# Nanobody replacements against a DNA polymerase beta domain protein

The site posed a problem of mixed chemistry. On a largely helical surface, hydrophobic side chains lay among lysines and acidic residues, so a binder had to cover the nonpolar patch while accommodating the charges around it. The target was a DNA polymerase beta domain protein region from Natranaerobiales, and the binder was a 115-residue nanobody. Nothing was measured in a lab: all structures and outcomes were computed.

Target sequence: MEVKKICEILSDYFSKEEKVACVYLFGSTVNDDVKKNNDIDVAILFEENCSSFNRFDKRLEYASKLEDIFQKEVDVVNLESCDLYFIRQVMLNNILVLEKNRDRRVSFEVKQRKLFFDMKHLYDRYYDQMLKRLERGEEDG

Starting nanobody: QVQLQESGGGLVQAGGSLRLSCAASGSVPSFYPMTWYRQAPGKQREWVATMYSSTVADYASSVEGRFTLSRDNAKNTVYLQMNSLKPEDTAVYYCNLRNNGEDYWGQGTQVTVSS

Predicted starting complex, target first:
Amino acid sequence: MEVKKICEILSDYFSKEEKVACVYLFGSTVNDDVKKNNDIDVAILFEENCSSFNRFDKRLEYASKLEDIFQKEVDVVNLESCDLYFIRQVMLNNILVLEKNRDRRVSFEVKQRKLFFDMKHLYDRYYDQMLKRLERGEEDG
Amino acid sequence: QVQLQESGGGLVQAGGSLRLSCAASGSVPSFYPMTWYRQAPGKQREWVATMYSSTVADYASSVEGRFTLSRDNAKNTVYLQMNSLKPEDTAVYYCNLRNNGEDYWGQGTQVTVSS
Repeated sequence: MEVKKICEILSDYFSKEEKVACVYLFGSTVNDDVKKNNDIDVAILFEENCSSFNRFDKRLEYASKLEDIFQKEVDVVNLESCDLYFIRQVMLNNILVLEKNRDRRVSFEVKQRKLFFDMKHLYDRYYDQMLKRLERGEEDG
Repeated sequence: QVQLQESGGGLVQAGGSLRLSCAASGSVPSFYPMTWYRQAPGKQREWVATMYSSTVADYASSVEGRFTLSRDNAKNTVYLQMNSLKPEDTAVYYCNLRNNGEDYWGQGTQVTVSS
């Protein structure tokens, strides 16, 4: 099935879901052409007022329903429950399938990009200092 | 439970047209794919077309360009418009709905295309 058709089906399915702020297609399907039969990976950004229980319950419902529709394995993730590295990977290579709340999406993406680079900068600093200590032959026990 | 009812089959000469209907009733989900299959005597059932949403459909290569799916959501009904019919299209046509991992089938409608 072509990526364009996958996106159209997802957009139609989620258009009536009030607690969904936006939907991303990610994973191998984004980079592959129509020649591969890959699993479908879907990331959901829920509205802020959607409870953790409802996000969990809806994620399971969406996965089950989308597997009926596509008749293949569909992975659905709550994007805000994922770690920073995973979120960064999704943000680097995705298709924005549906945007029902632009302000919510933009705020989320800006915040996650900042958090990722702040963490990466801190990690790179400590790693560089550790390498310099190893190069000097320091032995602190 | 979901019940499916096909209709619109019949006898038609080659080159003619028919429109099949599949009406869903009972506990019909708010979003559901609908699939048409056909089975000729002594042959295996084959996939014909799937209506995934109100706008997205796929077709078997043997019918692409001749058959068109459409949907009336108010009636929970999917239509298969069959144009330029050939004797090879002679079969019993079944509609299918999949919900929660279960398949629901209609009883089928006979399509006969004479040369």

Nanobody positions were numbered sequentially along the chain, not by an antibody scheme. Each candidate was built from the baseline, the best design up to that point, and compared with it.

## P33I and N99K

In the starting nanobody, Pro33 in CDR1 rested against target Ile69, and Asn99 in CDR3 hydrogen-bonded to target Lys65. The binding prediction for P33I with N99K was a large loss. No reliable pose emerged. Crowding at Ile69 or repulsion between the lysines was plausible, but the effects could not be separated.

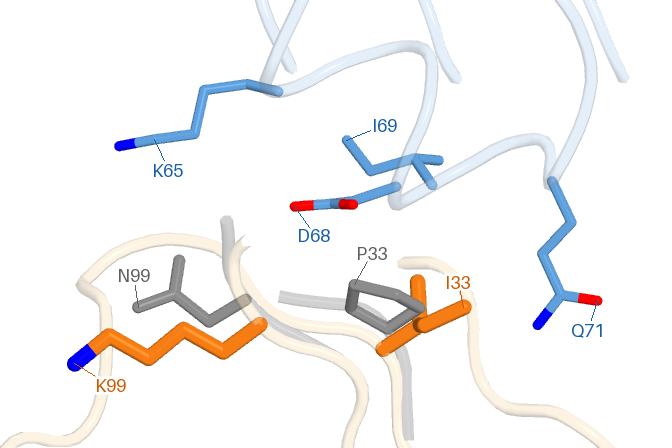
P33I and N99K near target Lys65, Asp68, Ile69 and Gln71, with old side chains in gray, new ones in orange and target residues in blue. Dashes in these pictures mark polar contacts in a single prediction; the text follows the consensus of the predictions, so the two can differ.

## P33I and N99W

This candidate again put isoleucine at the Ile69 contact, now with tryptophan replacing the asparagine that bonded to target Lys65. It was predicted to be much the weaker binder, and its placement was uncertain. P33I, common to both pairs, became a suspect, though it was never tested alone.

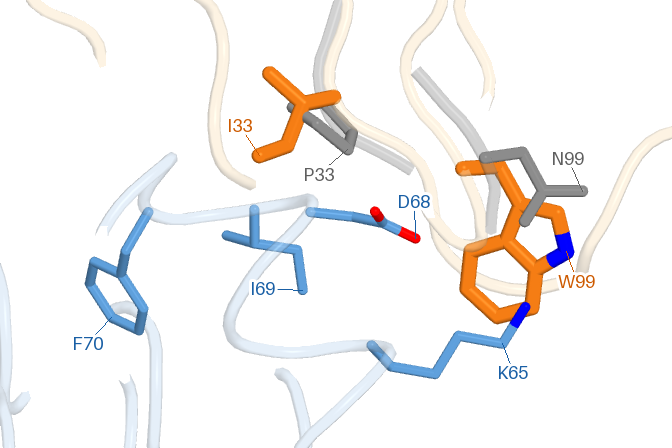
N99W and P33I laid onto the baseline pose, near target Lys65, Asp68, Ile69 and Phe70.

## V56L

Val56 in CDR2 nestled against target Lys5, Glu8 and Ile9. With leucine there, modelled affinity fell sharply. The complex had no dependable pose. Since leucine kept the hydrophobic character, its longer, differently branched shape was the likely problem.

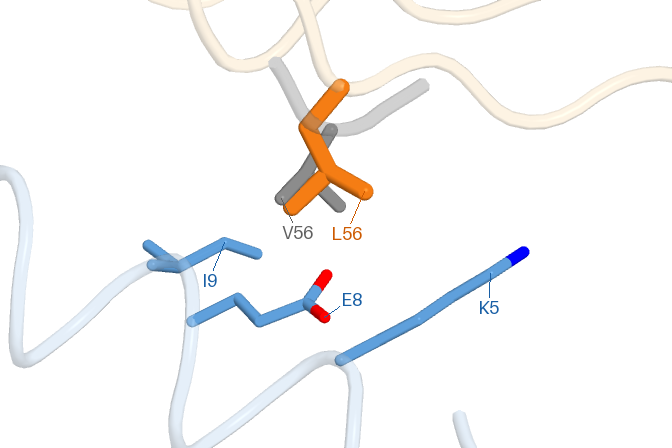
V56L beside target Lys5, Glu8 and Ile9.

## S30D and M34I

Neither Ser30 nor Met34, both in CDR1, touched the target steadily. When the nanobody carried S30D and M34I, its expected affinity rose, and this candidate became the baseline. Asp30 and Ile34 made no steady contact either, so contacts did not explain the gain, and neither replacement could be credited alone.

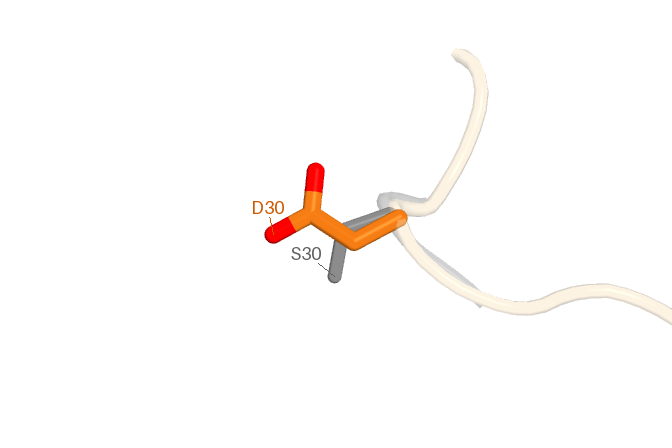
S30D, with no target residue close enough to be drawn.

## P33H and Y52R

Pro33 touched target Ile69, while Tyr52 in CDR2 lay across target Met1, Ile9 and Ile69. Per the model, P33H with Y52R probably lowered affinity a great deal. No convincing arrangement was found. Arginine would bring charge onto a nonpolar patch and histidine would add bulk beside it, so either could have been responsible.

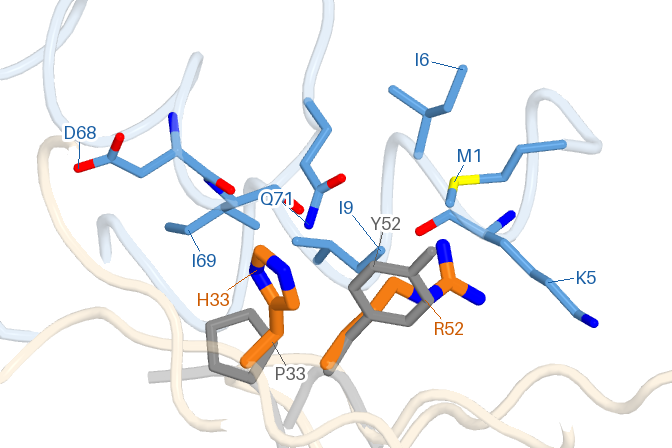
Y52R and P33H laid onto the baseline pose, near target Met1, Ile9, Ile69 and their neighbors.

## V56T and D58N

Val56 contacted target Lys5, Glu8 and Ile9, and nearby Asp58 formed a salt bridge with Lys5. Together, V56T and D58N weakened predicted binding. Thr56 kept only the Ile9 contact, Asn58 offered Lys5 a neutral hydrogen bond, and binder Thr55 lost its hydrogen bond to target Asp12. Reduced packing and the missing charge pair may both have contributed.

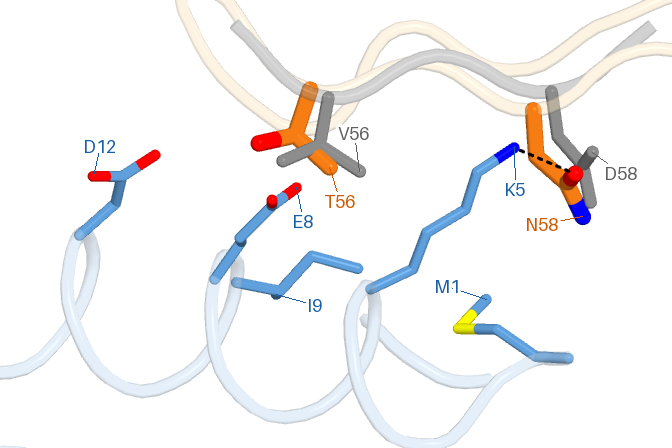
V56T and D58N near target Met1, Lys5, Glu8, Ile9 and Asp12.

## D58I

Here the aspartate paired with target Lys5 was replaced alone. The computed result for D58I was a loss. Ile58 leaned on target Met1 and Lys5, but this packing apparently did not repay the salt bridge. Both candidates lacking the negative charge had now fallen behind.

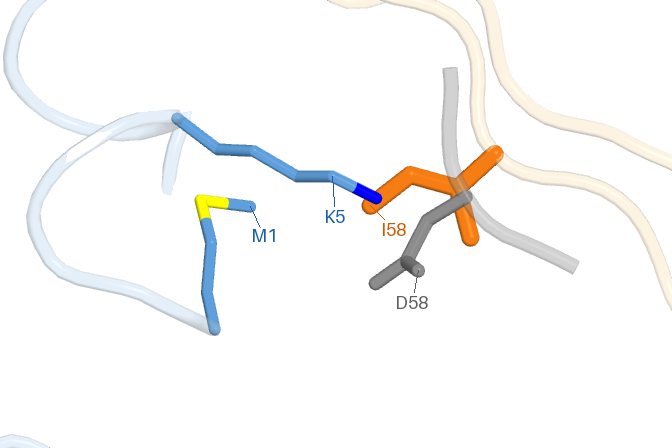
D58I beside target Met1 and Lys5.

## P33A

Alanine replaced the proline ring that met target Ile69. Built from the baseline, this variant was predicted to be much the stronger binder, and it became the new baseline, retaining S30D and M34I.

Ala33 still touched Ile69, and binder Asn96 gained a hydrogen bond to target Gln71. A smaller side chain, or release from proline's backbone constraint, may have let the loops settle better. That reading also fitted the poor results of the pairs containing bulkier isoleucine or histidine here.

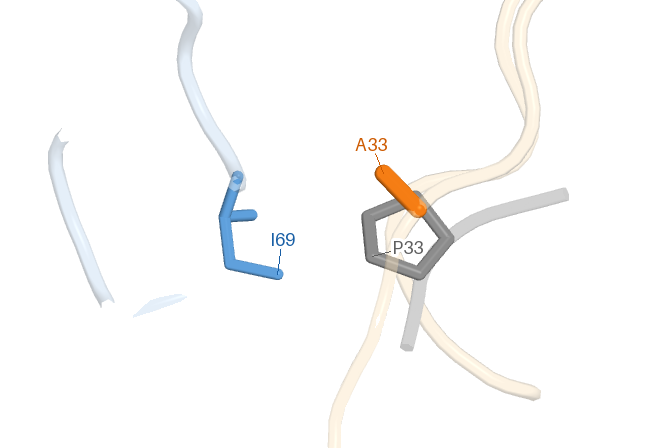
P33A against target Ile69.

## N99R

In the new baseline, Asn99 only grazed target Lys65 and Asp68. With N99R, modelled affinity held about steady, and the baseline was kept. Arg99 merely brushed Asp68. The position seemed peripheral in this background, with room for a long, charged side chain but little to gain from one.

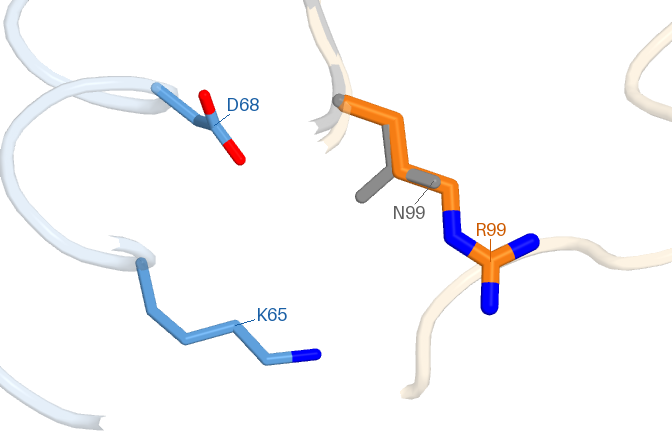
N99R near target Lys65 and Asp68.

## P29E

Pro29 in CDR1 had no lasting contact with the target. When glutamate took its place, expected affinity dropped steeply. Glu29 made no lasting contact either, leaving no direct explanation at the interface. The proline may have held the loop in shape for binder Phe31, which lay against target Asp12, Tyr13 and Ile69.

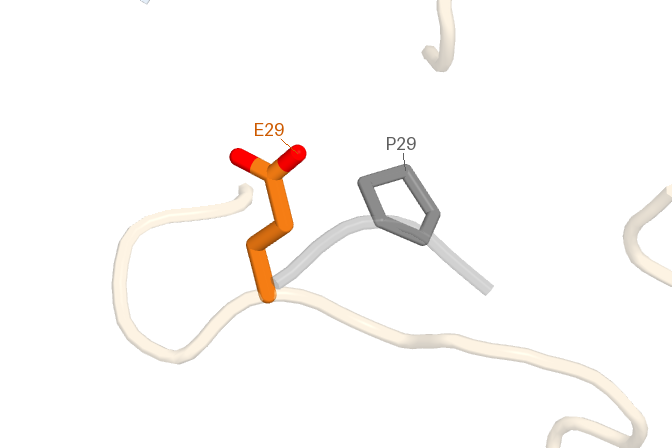
P29E with the baseline laid onto the new pose, and no target residue near enough to be drawn.

## G101S

Gly101 in CDR3 hydrogen-bonded through its backbone to target Asp68. Per the model, G101S probably cut affinity severely. The pose could not be assigned with confidence. Glycine permits backbone angles and close approaches that other residues resist, and this contact may have needed either.

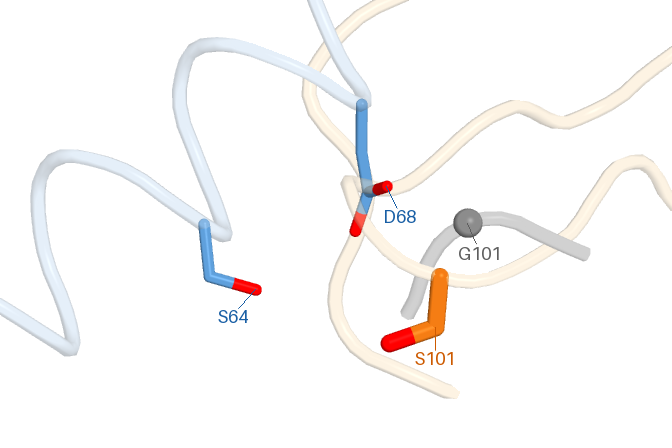
G101S laid onto the baseline pose, near target Ser64 and Asp68.

## A57L

The backbone of Ala57 in CDR2 hydrogen-bonded to target Lys5. A57L greatly weakened predicted binding. The Leu57 backbone bonded to target Lys65 instead, on another helix. That switch suggested the larger side chain had shifted how the nanobody docked.

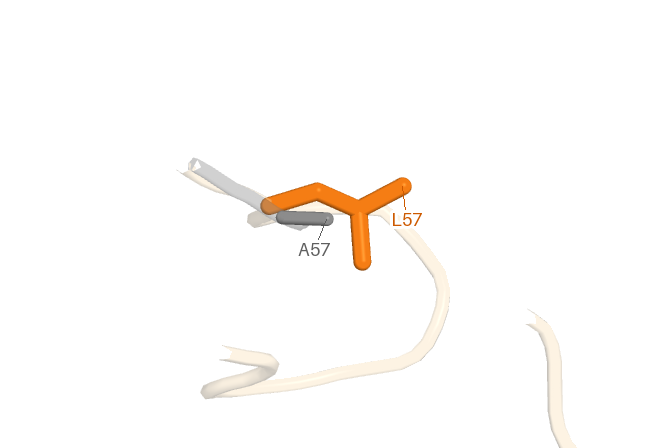
A57L with the baseline laid onto the new pose, and no target residue within drawing range.

## V56D

Aspartate replaced the valine that sat against target Lys5, Glu8 and Ile9. The binding prediction for V56D was a heavy loss. Asp56 still touched Ile9 but brought its negative charge close to Glu8, and the bond from binder Thr55 to target Asp12 disappeared. Repulsion probably contributed. Taken with the leucine and threonine candidates, this suggested that the spot required both valine's shape and its nonpolar surface.

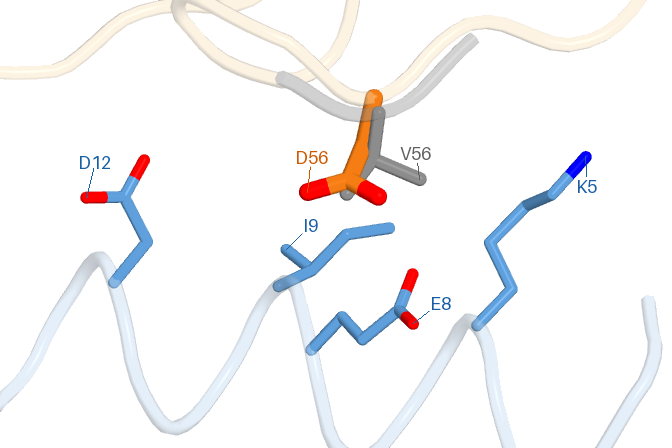
V56D among target Lys5, Glu8, Ile9 and Asp12.

## S53R

Ser53 in CDR2 sat against target Asp12 and hydrogen-bonded to it. The S53R variant was computed to be a far weaker binder than the baseline. It gave no trustworthy pose. Although arginine complements aspartate in charge, it was probably too long for a gap that a small hydroxyl already bridged.

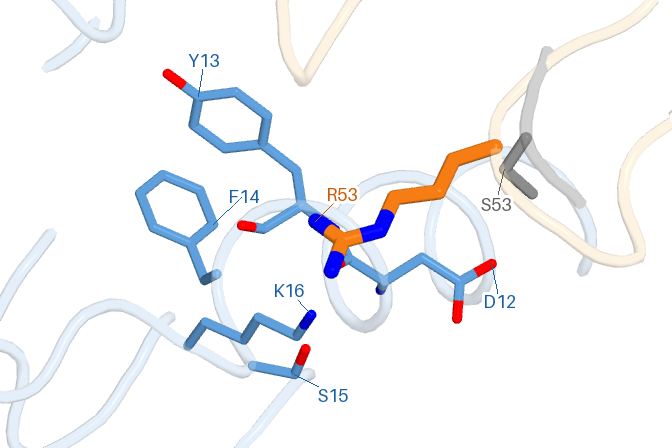
S53R laid onto the baseline pose, near target Asp12, Tyr13 and Lys16.

## A57L and R98S

Ala57 made its backbone bond to target Lys5, while Arg98 in CDR3 lay along target Asp68 and Gln71. With A57L and R98S, modelled affinity fell sharply, and the docking was unresolved. Serine would offer less packing surface, but A57L alone had already been very costly, so the effect of R98S remained unknown.

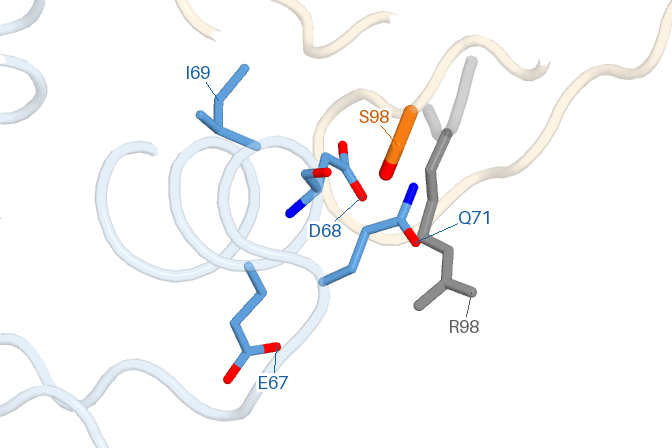
R98S laid onto the baseline pose, near target Glu67, Asp68, Ile69 and Gln71.

## S53H and N100D

Ser53 bonded to target Asp12, and the backbone of Asn100 in CDR3 bonded to target Asp68. When the nanobody carried S53H and N100D, its expected affinity dropped greatly. No clear binding mode remained. Histidine may have crowded Asp12, or the new carboxylate may have repelled Asp68; this pair could not distinguish the two.

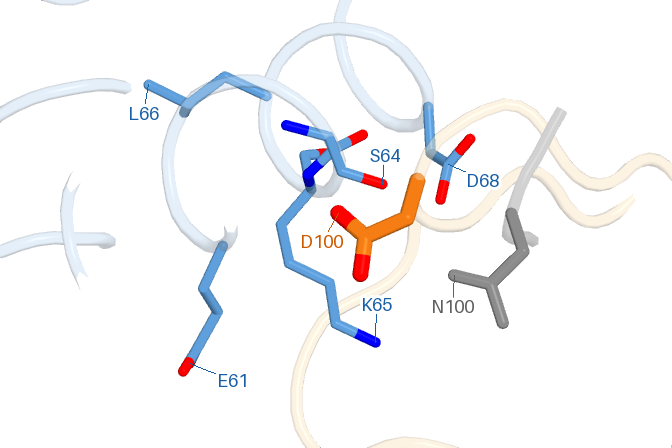
N100D laid onto the baseline pose, near target Glu61, Lys65, Asp68 and their neighbors.

## G101E

Glutamate replaced the glycine whose backbone bonded to target Asp68. Per the model, G101E probably lowered affinity by a wide margin. The complex lacked a credible pose. Charge repulsion was possible, but neutral serine had also fared badly, so the simpler inference was that this position tolerated side chains poorly.

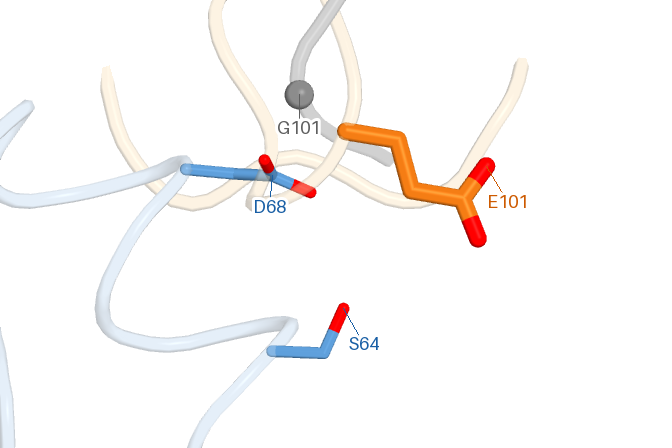
G101E laid onto the baseline pose, near target Ser64 and Asp68.

## N100Y

Asn100, with its backbone bond to target Asp68, was replaced by tyrosine. N100Y strongly weakened predicted binding. No pose was well supported. The aromatic ring may have been too large for a loop running so close to the helix.

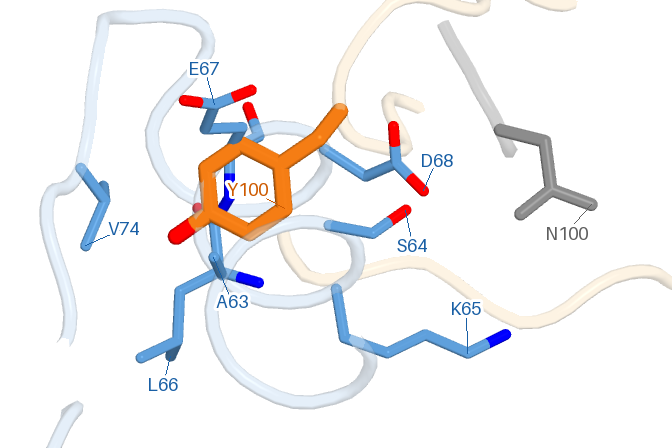
N100Y laid onto the baseline pose, near target Ser64, Lys65, Asp68 and their neighbors.

## The resulting design

The best design carried S30D, P33A and M34I. It was predicted to bind far better than the starting nanobody, with a confidently modelled interface.

Final nanobody: QVQLQESGGGLVQAGGSLRLSCAASGSVPDFYAITWYRQAPGKQREWVATMYSSTVADYASSVEGRFTLSRDNAKNTVYLQMNSLKPEDTAVYYCNLRNNGEDYWGQGTQVTVSS

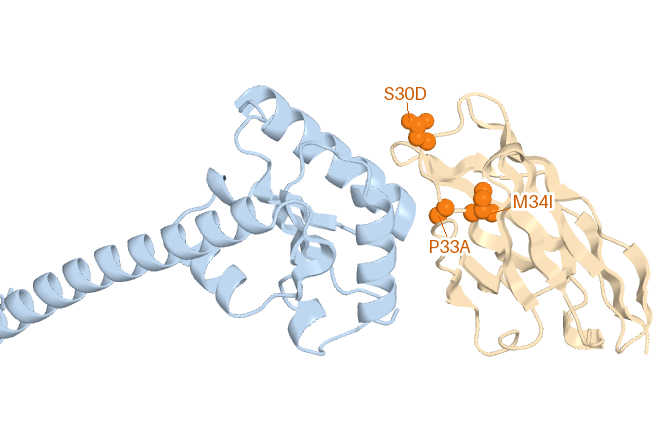
The whole final complex, with the target in pale blue, the nanobody in pale orange and the side chains that differ from the start as orange spheres.

## What the predictions favored

The predictions favored close, uncharged cover for the target's hydrophobic patch of Met1, Ile9, Tyr13 and Ile69. The binder supplied aromatic Phe31 and Tyr52, a small alanine at 33 and a compact valine at 56, although Phe31 was never varied and Tyr52 was replaced only in a pair.

Around that patch, they favored short polar partners. Binder Ser53 and Thr55 bonded to target Asp12, while acidic Asp58 and the backbone of small Ala57 met target Lys5. In CDR3, the backbones of Asn100 and Gly101 bonded to target Asp68, Asn96 bonded to target Gln71, and Arg98 lay against both. Away from the contacts, the predictions preferred keeping Pro29 and adopting Asp30 with Ile34, while position 99 tolerated arginine.

The changes to avoid, by these predictions, were added bulk at binder positions 53, 56, 57 and 100, a side chain at 101, negative charge beside target Glu8, and removal of the charge paired with target Lys5.